Researcher: The target is bacterial 3-oxoacyl-ACP reductase: MPELVATVKSNVGEIDVLVNNAGINMKKDALDVSVEEYENIIKTNQTAVFALTQVAGRSMVTRGSGSVIMISSMGSQYGIPKVVAYTASKSAIEGMTRALAVEWSRAGVRVNCIAPGFIRTAMSSTALDSDPERKIRVLSRTPIGRLGEPSDIAEAALFLASSRAKYITGVVLPVDGGNSIGF

The starting minibinder is: MSFIEEILKALPNAVIMRVSDNAWFVKTPEGLQALIFRRKDGKDPEPDEAAFENALKQFEKVR

Predicted complex (target, then binder):
């Protein structure tokens, strides 16, 4: 009896850091997007992220510490054609970041967002290799002149999660090689 | 109740995978992905960078 109760209580993990990402996308002219297709994107990219964030946030707020890092997109930094539902969902994540930061700060919980630029992944490499004109546009608009790596996002997330970021909350941090502010 | 049970209550279709002694990966068929960390003795999170990068690569497979 005591061992089982202690085991159950020790299995209740405390969540100190949550890194949230959801990124289903649909490339389609806005006038052809059905409401159902739009809602499917919102359900995954926005609603499910909130549900998980709420679970983690309840634990963090109760304990008085924690860090939540959301992942948005360049689509919430500037307009990209044919991705209206994706853009809306990622922009909502940025708003959610600010709202939760305000609500949870007195409980010692920070909430921040990373807006990734164009990161070298299997999916993005395939998409850019199949569209050389877009690849040139992406790189020409990225002041650093190269794609980012997954480790660039990871390092930013680790910083935001750490005590070195203790006065940073409610921010949307572009990690994009200057893409969002490039000409 | 463990955070795992609370997550499954909120997201019944989630799959939760332990990726280290202090880190978990959460995934749904619909495309949600998340990393959960616990601090060890109040220290900043110091997950193995290779494990963290590998977990981020799992994000790209869904996107």
């Amino acid at each position: 009896m005591p061992e089982l109760v202690a085991t159950v209580k020790s299995n209740v993990g405390e969540i100190d850091v949550l890194v949230n990402n959801a990124g289903i996308n649909m490339k389609k002219d806005a006038l052809d997007v059905s409401v159902e297709e739009y809602e499917n994107i919102i359900k995954t990219n926005q609603t499910a992220v909130f549900a998980l964030t709420q679970v983690a946030g309840r634990s963090m707020v109760t304990r008085g510490s924690g860090s939540v890092i959301m992942i948005s997109s360049m689509g919430s930094q500037y307009g990209i054609p044919k991705v209206v539902a994706y853009t809306a969902s990622k922009s909502a994540i940025e708003g959610m970041t600010r709202a939760l930061a305000v609500e949870w700060s007195r409980a010692g919980v920070r909430v921040n967002c990373i807006a990734p630029g164009f990161i070298r992944t299997a999916m993005s490499s395939t998409a850019l290799d199949s569209d050389p004109e877009r690849k040139i546009r992406v790189l020409s608009r990225t002041p650093i002149g190269r794609l980012g790596e997954p480790s660039d996002i990871a390092e930013a997330a680790l910083f935001l999660a750490s005590s070195r970021a203790k006065y940073i909350t409610g921010v949307v941090l572009p990690v994009d090689g200057g893409n969002s502010i490039g000409f | 109740m463990s955070f795992i049970e609370e997550i499954l209550k909120a997201l019944p279709n989630a799959v939760i995978m332990r990726v280290s002694d202090n880190a978990w990966f959460v995934k749904t068929p619909e495309g949600l992905q998340a990393l959960i960390f616990r601090r060890k003795d109040g220290k900043d999170p110091e997950p193995d960078e290779a494990a963290f990068e590998n977990a981020l690569k799992q994000f790209e497979k869904v996107r």

Where does it sit?

Modeller: Binder strand 3 pairs with the target strand running from Asp16 to Asn21. Binder helix 1 lies against target Ile15 and Leu52, and helix 2 against target Ala154 and Ala157. All structures and outcomes here are computer predictions, not measurements.

Researcher: Take F3L+E60M. Binder Phe3, in helix 1, touches target Gly13 and Ile15, while Glu60, in helix 2, has no steady partner.

Modeller: This mutant gives a predicted gain and becomes the parent sequence. The pose shifts, with Leu3 against target Val12 and Ile15, and Met60 against Pro150 and Ile153. Methionine probably suits that nonpolar patch better than glutamate, though either substitution could be responsible.

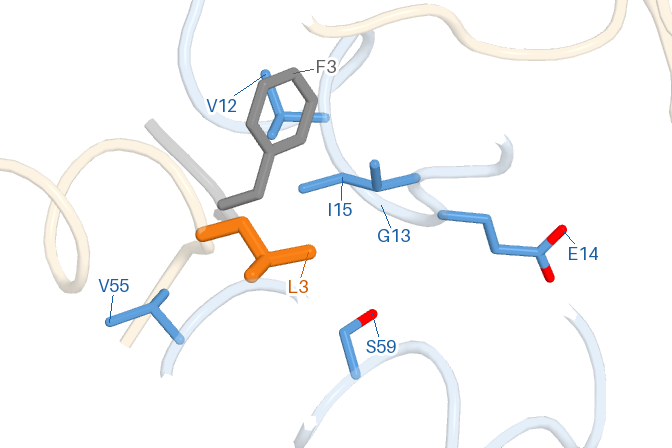
F3L is shown near target Val12 and Ile15, with the old side chain gray, the new one orange and target residues blue. These views use one predicted model apiece and draw its polar contacts as dashes; the text goes by what most predictions agree on, which may be fewer bonds.

Researcher: What about L3E+E6D+M17A? Leu3 rests on target Val12 and Ile15, Glu6 grazes target Val55, and Met17, in strand 1, brushes target Glu3 and Leu4.

Modeller: That is a predicted loss, so the parent sequence stays. Binder Glu3 forms hydrogen bonds to target Ile15 and Ser59 and a salt bridge to target Arg63. Asp6 meets Val55, and Ala17 makes little contact. The polar bonds may not repay the cost of placing charge beside hydrophobic Ile15.

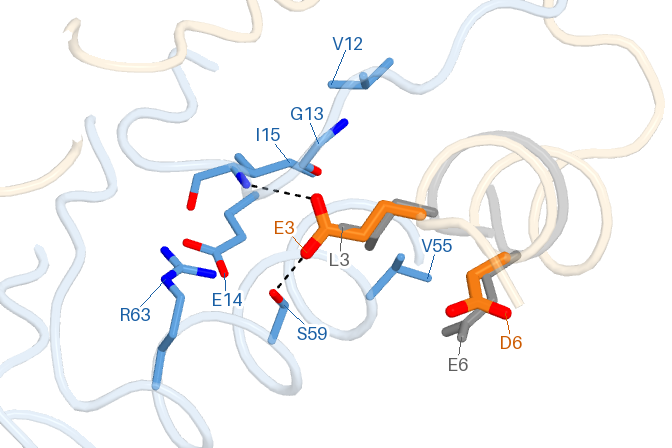
L3E and E6D are shown with target Ile15, Val55, Ser59 and Arg63.

Researcher: In I7R+L56R, helix 1's Ile7 starts against target Leu52, and helix 2's Leu56 against target Ala154, Ala157 and Leu158. What happens?

Modeller: The predicted loss is large, and the binder has no reliable placement. Both sites are nonpolar, so a long, charged arginine plausibly fits poorly at one or both.

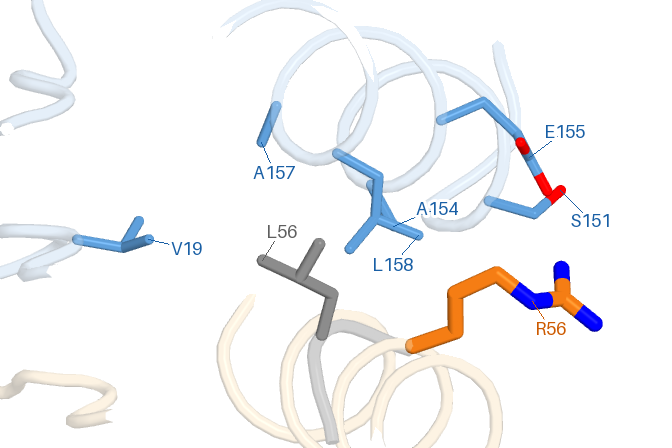
L56R is shown with target Ala154, Ala157 and Leu158.

Researcher: And M17L+R39Y? Binder Met17 lies at the fringe, while Arg39, in the loop after strand 3, makes a backbone hydrogen bond and a salt bridge to target Asp16.

Modeller: The prediction hardly moves, and neither is kept. Leu17 touches target Ala6. Tyr39 gives up the salt bridge but retains the backbone bond and packing, suggesting the charge is dispensable.

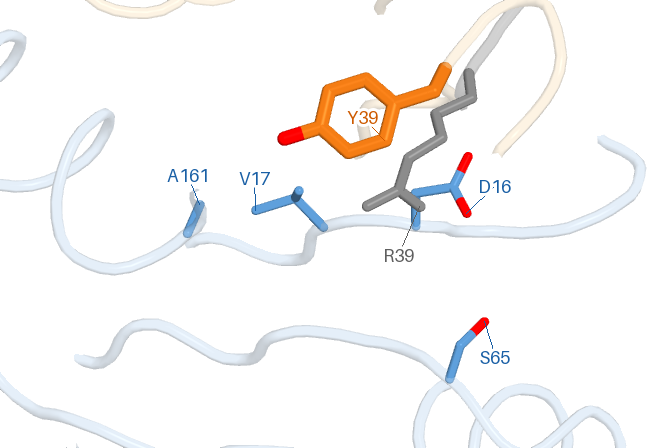
R39Y is shown beside target Asp16 and Val17.

Researcher: How does L3V+E53L fare? Leu3 contacts target Val12 and Ile15, and helix 2's Glu53 sits near the like charge of target Glu155.

Modeller: It is predicted to be level with the parent sequence, which stays. Val3 retains only Ile15, while Leu53 lies against target Ala154, Glu155 and Leu158. Either both substitutions matter little, or relief from repulsion offsets the reduced packing.

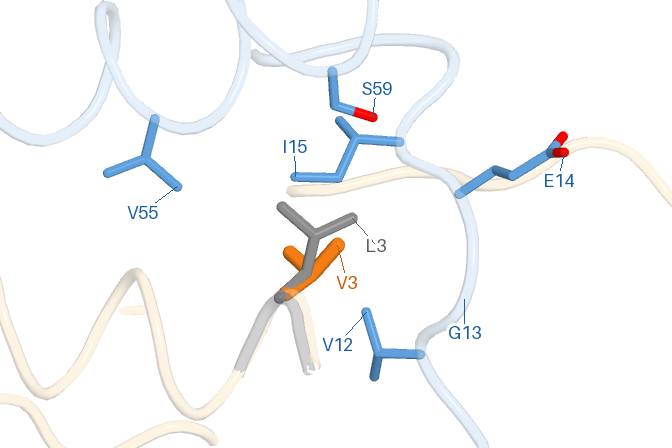
L3V is shown with target Val12 and Ile15.

Researcher: Consider E5T+L35K+F52E. Binder Glu5 skims target Val8, Leu35 in strand 3 pairs with and leans on target Val19, and Phe52 in helix 2 covers target Val17, Leu158 and Ala161.

Modeller: A large predicted loss follows, along with a shifted pose. Thr5 and Glu52 have no steady partners, and Lys35 keeps the backbone pairing without the side-chain packing. Replacing hydrophobic cover with charges is the likely cause.

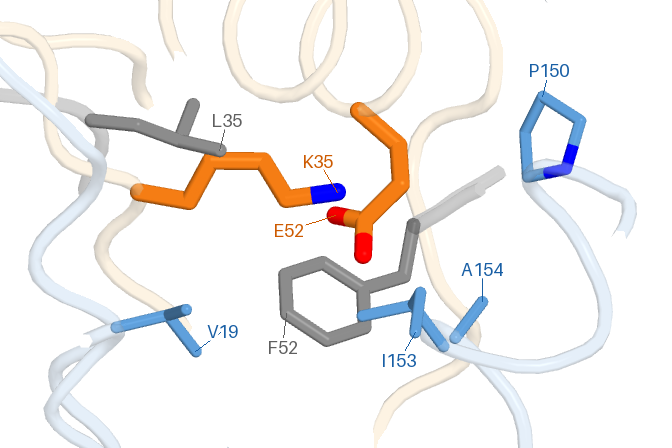
F52E and L35K are shown near target Val19 and Ala154, with the old binder laid onto the new pose.

Researcher: What of I7V+I36E+E53F? Ile7 touches target Leu52, strand 3's Ile36 touches target Ile15, and Glu53 neighbours target Glu155.

Modeller: Here the predicted loss is large, with no trustworthy pose to inspect. Burying glutamate against Ile15 is a plausible reason, but the shorter Val7 or bulky Phe53 could contribute.

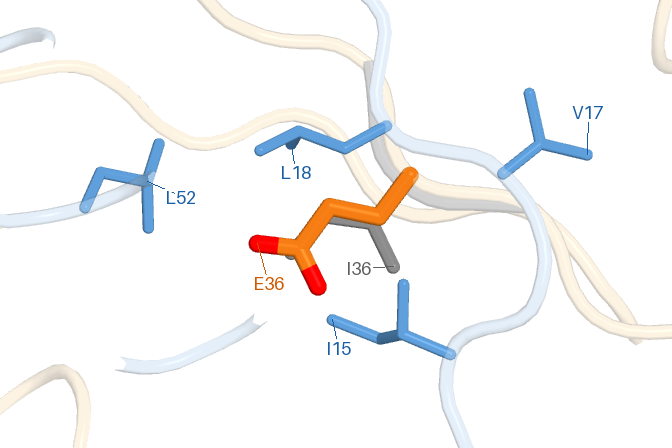
I36E is shown with target Ile15, Val17 and Leu18.

Researcher: Then L32F+R63Q? Leu32, in strand 3, sits on target Ala48 and Val49, and the binder's terminal Arg63 rests against target Asn21.

Modeller: The predicted result is a tie, so the parent sequence stands. Phe32 also reaches target Ala22 and Leu52, and Gln63 hydrogen-bonds to Asn21. However, binder Leu11 loses Leu52, so the ring may merely redistribute packing.

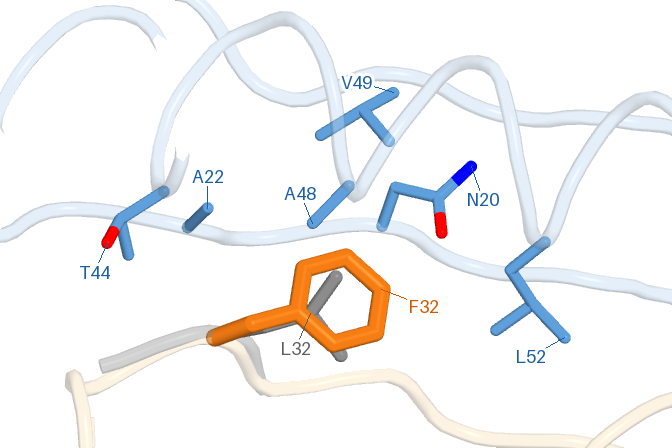
L32F is shown among target Ala22, Ala48, Val49 and Leu52.

Researcher: How about E53K+L56V+R63Q? Glu53 faces target Glu155, Leu56 contacts target Ala154, Ala157 and Leu158, and Arg63 touches target Asn21.

Modeller: All three enter the parent sequence on a predicted gain. Lys53 forms a salt bridge with Glu155, Val56 settles against target Ile153, Ala154 and Ala157, and Gln63 again bonds to Asn21. Turning repulsion into attraction is a likely contributor, and might explain why leucine at 53 brings no evident benefit. No mutant isolates it, though.

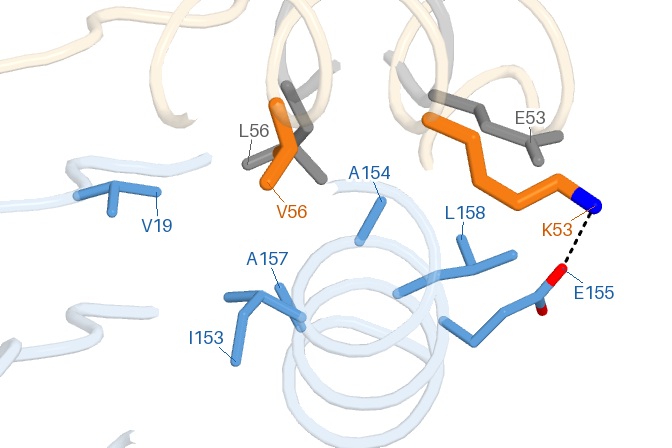
L56V and E53K are shown with target Ile153, Ala154, Glu155 and Ala157.

Researcher: Take V19L+R39Y+K57A. Binder Val19, in strand 1, has no steady target contact, Arg39 pairs with target Asp16, and helix 2's Lys57 touches target Pro150 and Ser151.

Modeller: No real change is predicted, and none is carried forward. Leu19 still lacks a partner, and Ala57 keeps only Pro150. Tyr39 trades the salt bridge for contact with target Val17 and a hydrogen bond to the Ala161 backbone, perhaps an even exchange.

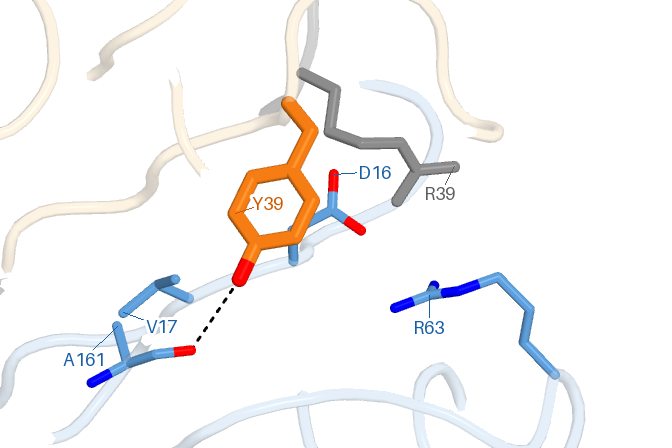
R39Y is shown with target Asp16, Val17 and Ala161.

Researcher: What does L3Q+I7T do? In helix 1, Leu3 now rests on target Ile15, and Ile7 on target Leu52.

Modeller: It produces a predicted loss and is set aside. Gln3 has no steady contact, and Thr7 only grazes target Thr47, Ala48 and Ala51. Polar side chains seem unable to hold this helix against its hydrophobic partners.

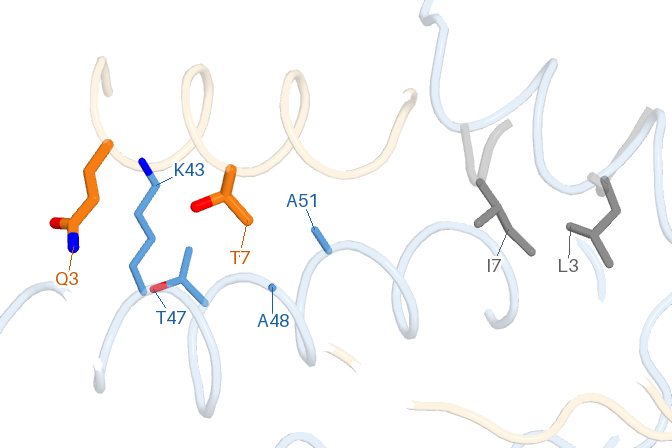
L3Q and I7T are shown near target Thr47, Ala48 and Ala51, with the old binder laid onto the new pose.

Researcher: And Q33S+I36L, both in strand 3? Gln33 pairs with target Asn21 through the backbone, and Ile36 lies against target Ile15.

Modeller: A predicted gain makes this the parent sequence. Ser33 and Leu36 keep the same partners, and binder Trp24 now reaches Ile15 too. Leucine's different branching may let the neighbours fit more closely, but the contacts do not settle which substitution helps.

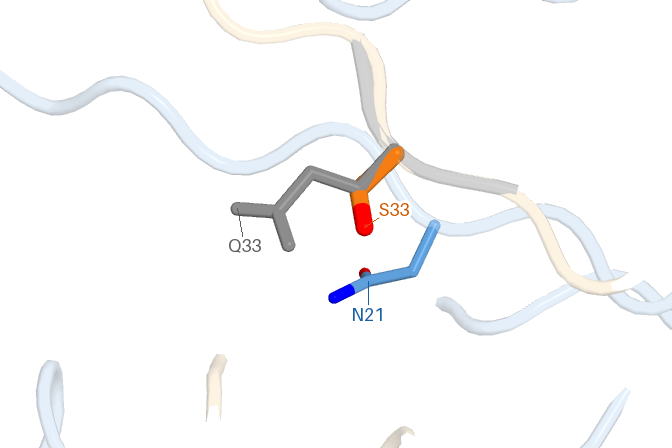
Q33S is shown beside target Asn21.

Researcher: What about L35I+R39F? Leu35 pairs with and covers target Val19, while Arg39 bonds to target Asp16 through backbone and side chain.

Modeller: The two designs are about equal in the prediction, so the parent sequence remains. Ile35 preserves both roles at Val19. Phe39 keeps the backbone bond and touches target Val17, again suggesting that the salt bridge is replaceable.

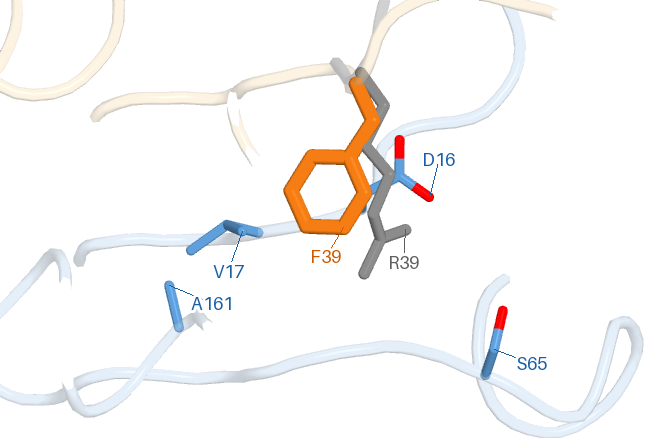
R39F is shown with target Asp16 and Val17.

Researcher: Consider F37V+Q63S. Strand 3's Phe37 makes backbone bonds to target Asp16 and Val17, and Gln63 hydrogen-bonds to target Asn21.

Modeller: The mutant is dropped after a predicted loss. Both new residues keep those bonds, so their own contacts do not explain it. Elsewhere, binder Arg38 leaves target Glu14 and Lys61 loses its backbone bond to target Ala122, hinting at an indirect effect.

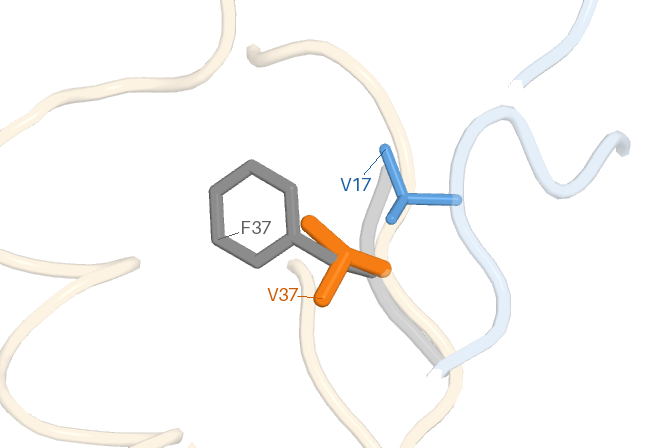
F37V is shown beside target Val17.

Researcher: How does L32Y+R39K compare? Leu32 contacts target Ala48 and Val49, and Arg39 holds its salt bridge to target Asp16.

Modeller: The predicted outcome is essentially unchanged, and neither is adopted. Tyr32 adds a hydrogen bond to target Asn20 and reaches Ala22 and Leu52, but binder Leu11 loses Leu52, as it does with phenylalanine. Lys39 retains the backbone bond without a salt bridge. These exchanges may simply cancel.

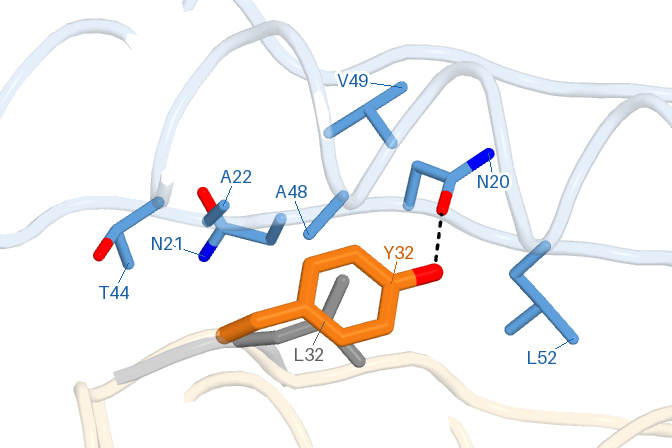
L32Y is shown with target Asn20, Ala22, Ala48, Val49 and Leu52.

Researcher: Which design comes out best overall?

Modeller: It carries F3L+Q33S+I36L+E53K+L56V+E60M+R63Q, with a large predicted gain over the start and a confidently modelled interface. Its sequence is: MSLIEEILKALPNAVIMRVSDNAWFVKTPEGLSALLFRRKDGKDPEPDEAAFKNAVKQFMKVQ

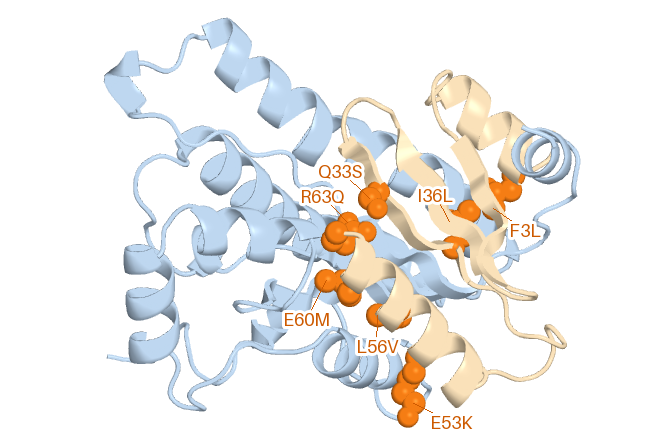
The final complex has the target in pale blue, the binder in pale orange and the side chains that differ from the start as orange spheres.

Researcher: So what does this target want from a binder?

Modeller: The predictions favor a paired strand flanked by hydrophobic side chains, although substitutions come in groups and individual roles are inferred. Binder positions 33, 35, 37 and 39 supply backbone bonds to the target strand from Asp16 to Asn21. Aliphatic residues suit binder positions 3 and 36 against target Ile15, position 7 against Leu52, and position 35 against Val19.

In helix 2, the favored set is Phe52 over target Val17 and Leu158, Val56 against Ala154 and Ala157, Met60 against Pro150 and Ile153, and a positive Lys53 opposite Glu155. Binder position 39 tolerates basic or aromatic residues, and position 32 accepts rings without a predicted benefit.

The predictions argue against shrinking Phe37 and Gln63 together, against polar residues at 3 and 7, and above all against combinations that put charge on the hydrophobic contacts at binder positions 7, 35, 36, 52 and 56.